Side-chain swaps in a nanobody designed against a penicillinase repressor

The target is the penicillinase repressor from Planctomycetia: MPEIDIDVTDTELSVLEILWAHPEGIAVREIVLKLYGRHEHSLHGGVKSFLDRLLEKGLVAVDKSGFAHRFSAVLDRQEFVGLQLKKMAESHFGGSLAPMLLSLVDQVKLSEKQRASIEKIIKNIKD

The starting nanobody, numbered sequentially along its chain, is: QVQLQESGGGLEQPGGSLRLSCATSGVTSNAKLLGWYRQAPGKQRELVATFVNGRRKIYADFVEGRFTISRDNAKNTVYLQMNGLRPEDTAVYYCHARVFNWLDLDLSNYWGQGTQVTVSS

The predicted pose of the binder on its target:
């Protein structure tokens, strides 16, 4: 499998959203139907191209064992978002998640419940 | 930490069989990939077979139904059953894990030291 590349286009993200809804895998025809509401030969080629790019990025796996090839996401949505947040921290906060999180906490007004929840999470970090 | 230890490589005749084993430790439920790669002399390391998210089995096209990946969770071991061996299967076979780490929000790759498989021509 290639190294993970999380730089995706809006269209590639739309395909990933469909794959996250079908964790056991989904065929190209079904992806076309979910993206466009219909299936046409010309749409099949476009979706296959998006899937090929996602395969090259290591974000999608293909199971070729059945009659139709079935595509699935390698990362779930929260894992993908986690990598996006880490990339943002690298670009703007020196690669550290802690300053990024502290910046967000300083900017928002937290309820006492929200504050307690964050404090509990921080206490469970042992380093 | 994560440790991967291969065994079961050796010398075989064309058409023969080998079973590779990978003893794993420290591999969490967050393993996105757990399986086998190989590297032949002068070539890039390439996927052979892997579990994706502990469920779906993915095989490289060159496997052509000859190899089967399996696992025994009680023994923390992943296997590669290799049948119908060919001289082009000669390579070092590596156990591989790709793990998502929630603390770092990052993916890490772990490799064993490899086991040699040689198929005589």

All structures and binding outcomes described here are computed predictions, and none has been measured.

Trial 1. K57T and I58V, made together in CDR2 of the starting design, are predicted to be helpful. Binder K57 only grazes target D63, and the shorter threonine lies lightly against both V62 and D63. Binder I58 rests on target A61 and D63, whereas valine just brushes A61 and V62. Nearby, binder V52 gains contact with target V74. Smaller side chains may let CDR2 settle better along this target strand, though neither swap can be credited separately. The variant becomes the current lead.

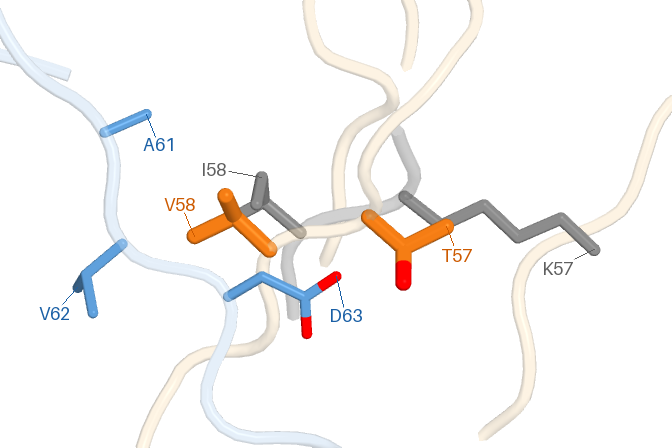
K57T and I58V beside target A61, V62 and D63, with old side chains in gray, new ones in orange and target residues in blue. Each close-up shows one of several predicted models, with close polar atoms joined by dashes; a bond that most other predictions lack is treated as absent in the text.

Trial 2. Combining K32T in CDR1 with V52S in CDR2 is predicted to be very harmful. In the current lead, binder K32 lies against target V74, L75 and E79 and forms a salt bridge with E79, while binder V52 covers target A61 and V74. The variant cannot be placed on the target with confidence, so its contacts are unknown. Losing a positive charge and nonpolar surface around V74 at once is a plausible cause. Both swaps are dropped.

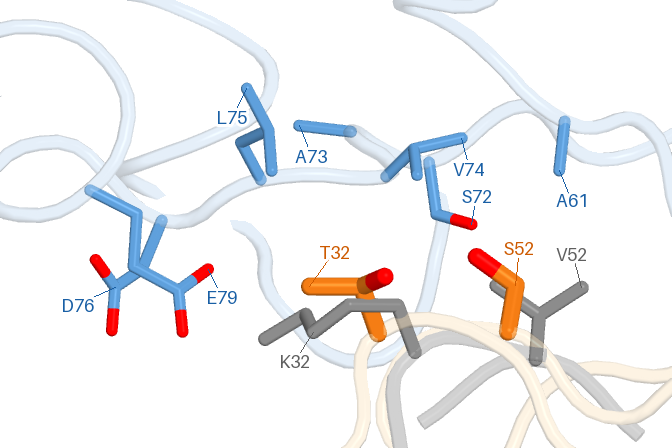
K32T and V52S near target A61, V74, L75 and E79.

Trial 3. The pair R55Y in CDR2 and F100L in CDR3 is predicted to be harmful. Binder R55 forms a salt bridge with target E24, while tyrosine merely skims P23. Binder F100 spans E79 and L83 on a target helix, but leucine reaches only E79. Elsewhere, binder V52 loses target A61 and V74, and binder Y37 trades its hydrogen bond to the target M1 backbone for simple packing. New contacts from binder L33 to target V74 and binder R56 to target E24 apparently do not compensate. Either swap could be responsible, and neither is kept.

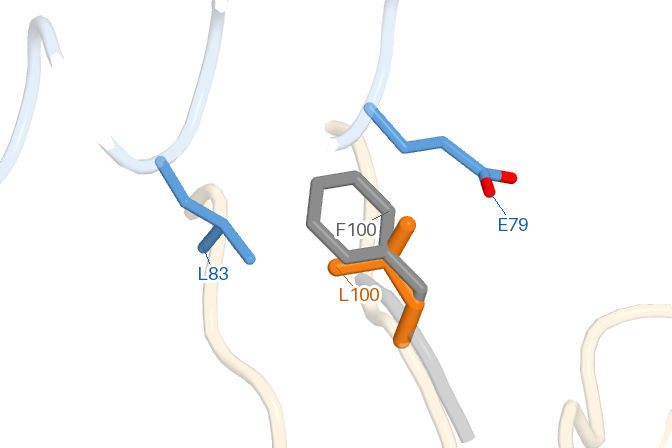
F100L beside target E79 and L83.

Trial 4. On its own, L33F in CDR1 is predicted to be harmful. Binder L33 sits against M1, the first residue of the target. Phenylalanine contacts target V74 instead, and the neighboring binder K32 loses its hold on that valine. The larger ring thus seems to give up one contact and crowd out another. The current lead retains leucine.

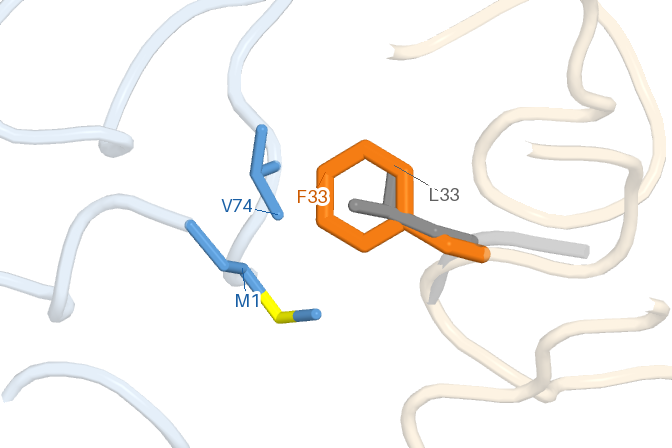
L33F with target M1 and V74.

Trial 5. L105V with D106S, both in CDR3, is predicted to be harmless, with no clear gain. Binder L105 lies on target G82 and L97, and valine keeps these while adding L83 and K86. At binder position 106, aspartate and serine alike make only slight contact with target L83. Binder R56 also picks up target E24. Touching more residues does not by itself improve the prediction, and the current lead stands.

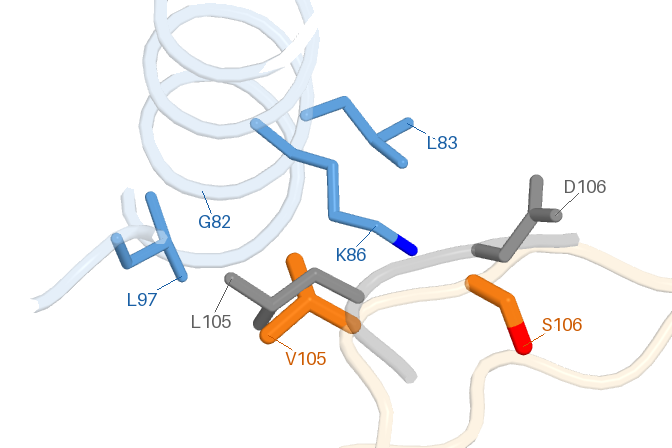
L105V and D106S near target G82, L83, K86 and L97.

Trial 6. A large loss follows from F100V in CDR3, which is predicted to be very harmful. The ring of binder F100 rests on target E79 and L83, and with valine the model finds no reliable arrangement of the complex. Valine is hydrophobic too, but probably too short to cover this stretch of helix. That reading fits trial 3, where leucine also fails to reach L83. Phenylalanine stays.

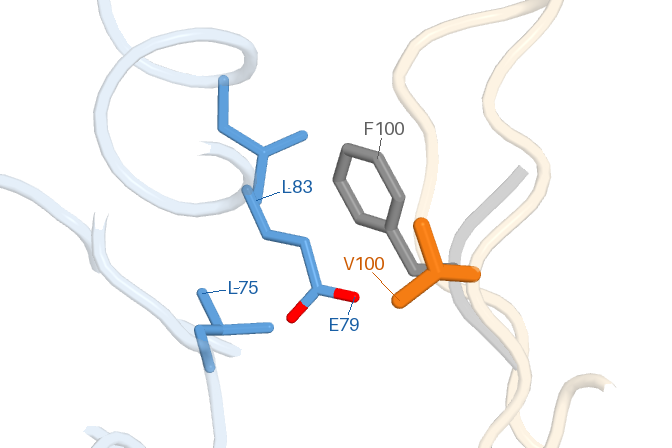
F100V beside target L75, E79 and L83.

Trial 7. R56L in CDR2 is predicted to be helpful. Binder R56 forms a salt bridge with target D63 and a hydrogen bond to the E24 backbone, but it also presses against target R70, bringing like charges together. Leucine gives up those polar bonds and nestles against target D63 and S72, while binder T57 gains a hydrogen bond to D63. Relief of the repulsion, with D63 finding a new partner, probably outweighs the lost salt bridge. The swap is carried into the current lead.

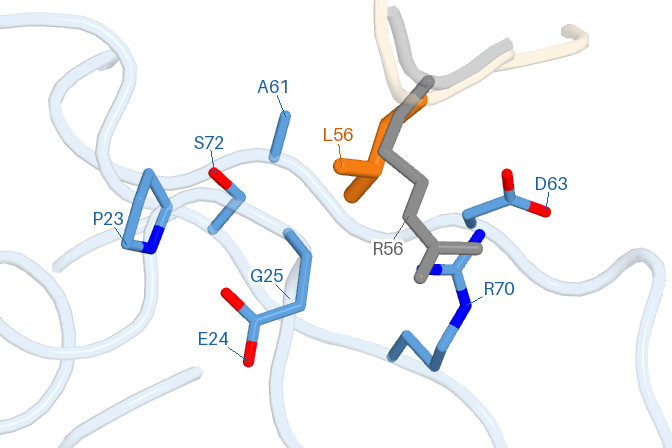
R56L among target E24, D63, R70 and S72.

Trial 8. Together, N53W in CDR2 and L107F in CDR3 are predicted to be very harmful. Binder N53 hydrogen-bonds to the backbone of target A73 and V74, and binder L107 fits against target I4 and L75. No dependable pose emerges for the variant. Tryptophan is unlikely to reproduce the bonds of a small amide, and either ring may be too bulky for its site, but the pairing leaves the cause open. Both swaps are discarded.

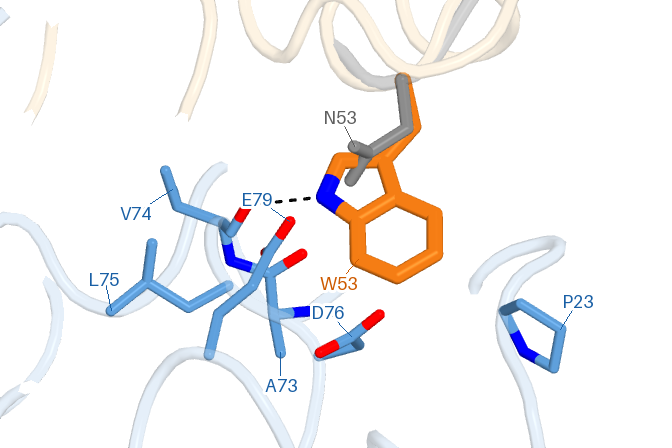
N53W near target A73, V74 and L75.

Trial 9. The adjacent CDR3 swaps D104I and L105I are predicted to be helpful. Binder position 104 hydrogen-bonds to target K86 through its backbone, so the bond survives the change of side chain. Binder L105 contacts target G82 and L97, whereas isoleucine lies on G82 and K86 and adds a backbone hydrogen bond to K86. Binder K32 meanwhile loses contact with target L75. The two β-branched residues may hold the loop in a shape that presents its backbone to the lysine, although their contributions cannot be separated. Both join the current lead.

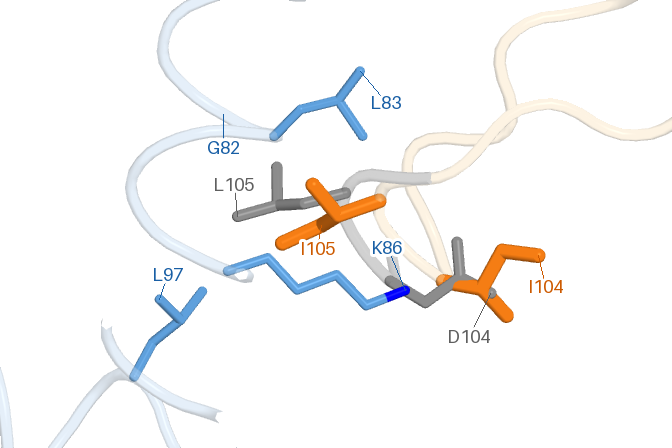
D104I and L105I beside target G82, L83, K86 and L97.

Trial 10. S108E in CDR3 is predicted to be harmless and leaves the outcome essentially unchanged. Neither serine nor glutamate makes a lasting contact with the target, so the added charge has no evident partner there. The swap is not adopted.

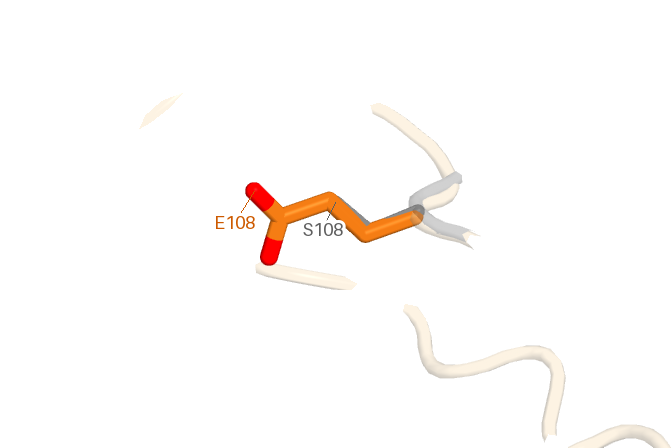
S108E, with no target residue close enough to be drawn.

Trial 11. Although it preserves the charge, K32R in CDR1 is predicted to be harmful. Binder K32 lies against target V74 and E79 and forms a salt bridge with E79. Arginine keeps all of this and adds a salt bridge to target D76. The contacts do not explain the loss, which cautions against assuming that an extra salt bridge is a gain. Lysine remains in the current lead.

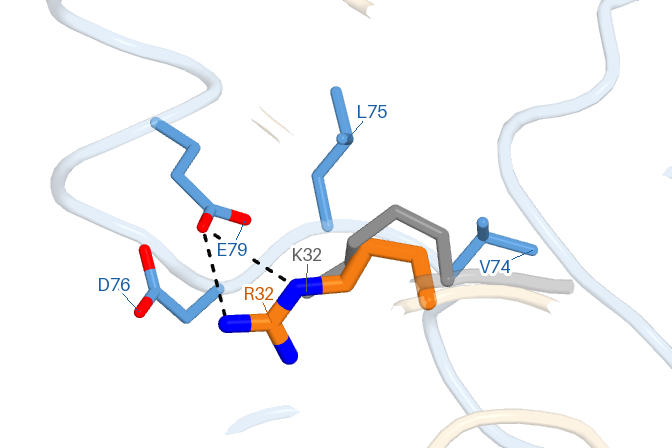
K32R near target V74, D76 and E79.

Trial 12. The CDR3 swap V99I is predicted to be harmless, making little difference either way. Although binder position 99 adjoins F100, neither valine nor isoleucine touches the target consistently, and the extra carbon appears to have nothing on the target to cover. The current lead is unchanged.

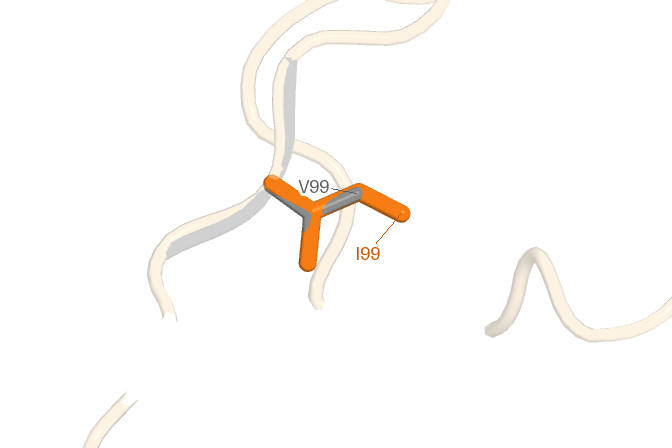
V99I, which has no target residue near enough to show.

Trial 13. In CDR2, V52R with T57S is predicted to be very harmful. Binder V52 contacts target A61 and V74, but arginine retains only A61. Binder T57 hydrogen-bonds to target D63 through both backbone and side chain, while serine makes no stable contact despite keeping a hydroxyl. The losses spread: binder K32 leaves target V74, and binder L33 and Y37 lose their contacts with target M1. A long, charged residue on a nonpolar patch may displace the nanobody, or the methyl group of threonine may be needed to orient its bonds. Neither swap goes forward.

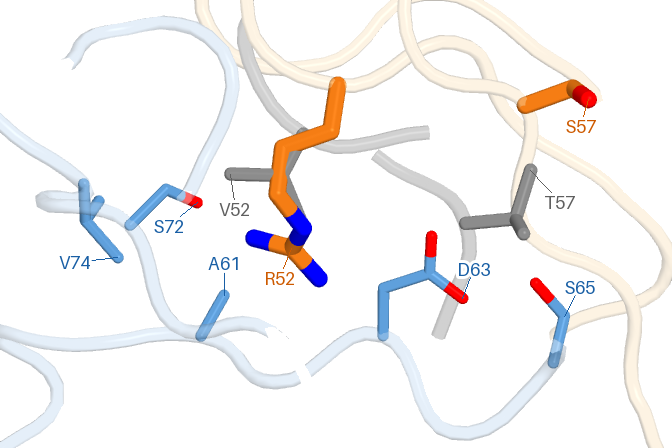
V52R and T57S near target A61, D63 and V74.

Trial 14. R55I in CDR2 is predicted to be harmless, though no improvement. In the current lead, binder R55 rests on target P23 and hydrogen-bonds to its backbone. Isoleucine leans on target E24 instead. This target loop seems to accept either kind of contact, so arginine looks dispensable here. The current lead nonetheless keeps R55.

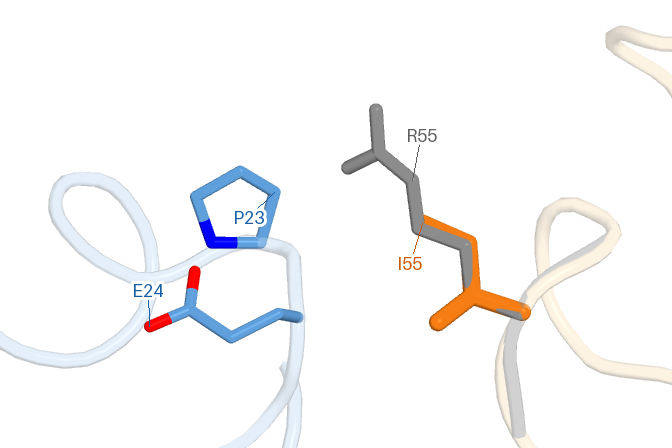
R55I beside target P23 and E24.

Trial 15. Lengthening an acidic side chain in CDR3 with D106E is predicted to be harmless, with about the same outcome as before. Binder D106 now forms a salt bridge with target K86, and glutamate does likewise. The flexible lysine can presumably meet a carboxylate at either distance. Aspartate is retained.

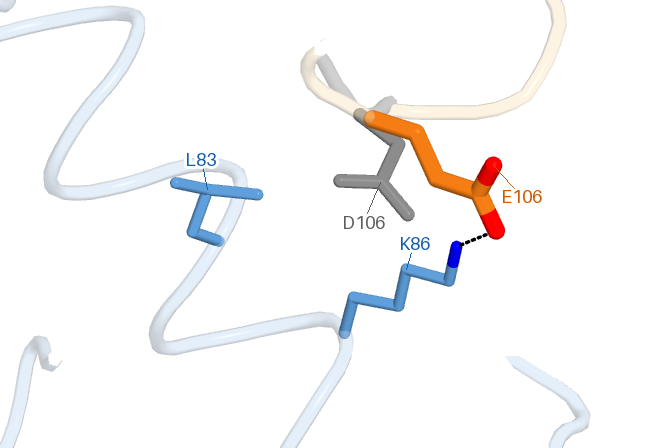
D106E near target L83 and K86.

Trial 16. L33Q in CDR1 combined with V52F in CDR2 is predicted to be harmful. At binder position 33, glutamine touches target M1 as leucine does. At binder position 52, phenylalanine keeps target A61 and V74 and extends to M1. However, binder K32 loses target V74, and binder framework residue L47 loses target M1. The ring may crowd these neighbors, or polar glutamine may suit the methionine less well. Both swaps are set aside.

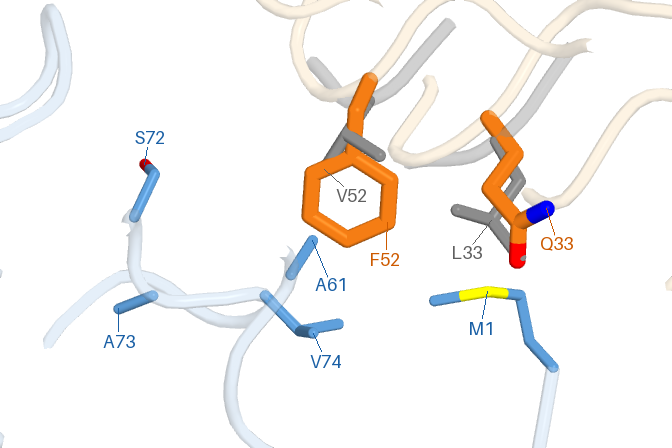
L33Q and V52F near target M1, A61 and V74.

The best design overall comes from trial 9 and carries R56L, K57T, I58V, D104I and L105I. It is predicted to bind far better than the starting nanobody, with a confidently modelled interface.

Its sequence is: QVQLQESGGGLEQPGGSLRLSCATSGVTSNAKLLGWYRQAPGKQRELVATFVNGRLTVYADFVEGRFTISRDNAKNTVYLQMNGLRPEDTAVYYCHARVFNWLIIDLSNYWGQGTQVTVSS

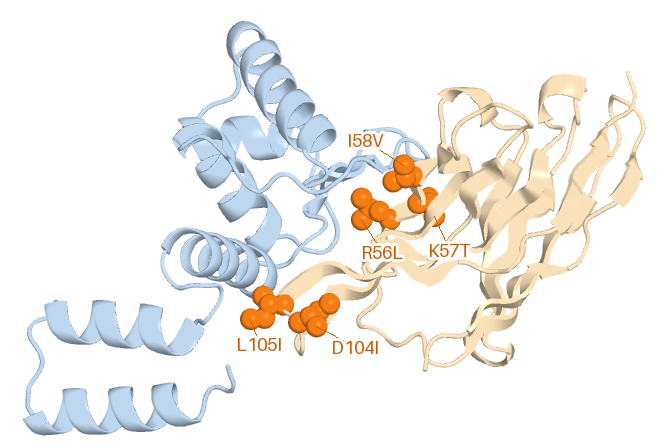
The whole final complex, with the target in pale blue, the binder in pale orange and side chains that differ from the start as orange spheres.

Along the target helix from Q78 to K86, the predictions favor a large aromatic residue at binder position 100, covering target L75, E79 and L83, and disfavor shrinking it. Binder W102, which is never varied, lies alongside on target Q78 and E79. Lysine is preferred to arginine at binder position 32, where it pairs with target E79. The isoleucine pair at binder positions 104 and 105 is favored, with backbone bonds to target K86. Either acidic residue serves at binder position 106, and serine is tolerated there in an earlier lead.

On the target strands, the predictions favor compact CDR2 side chains: leucine at binder position 56, which avoids a positive charge beside target R70, and threonine at 57, bonded to target D63, followed by valine at 58. Binder V52 suits the nonpolar patch of target A61 and V74, and binder N53 bonds to the adjacent target backbone, although the evidence for both comes only from paired swaps.

At the target's N-terminus, the favored design places binder L33, Y37 and L47 around M1, binder R98 at the P2 backbone and binder L107 against I4 and L75. The predictions argue against an aromatic ring at binder position 33 and, less directly, against added bulk at 52, 53 or 107. Binder positions 55, 99 and 108 accept the single swaps tried, but with no predicted benefit.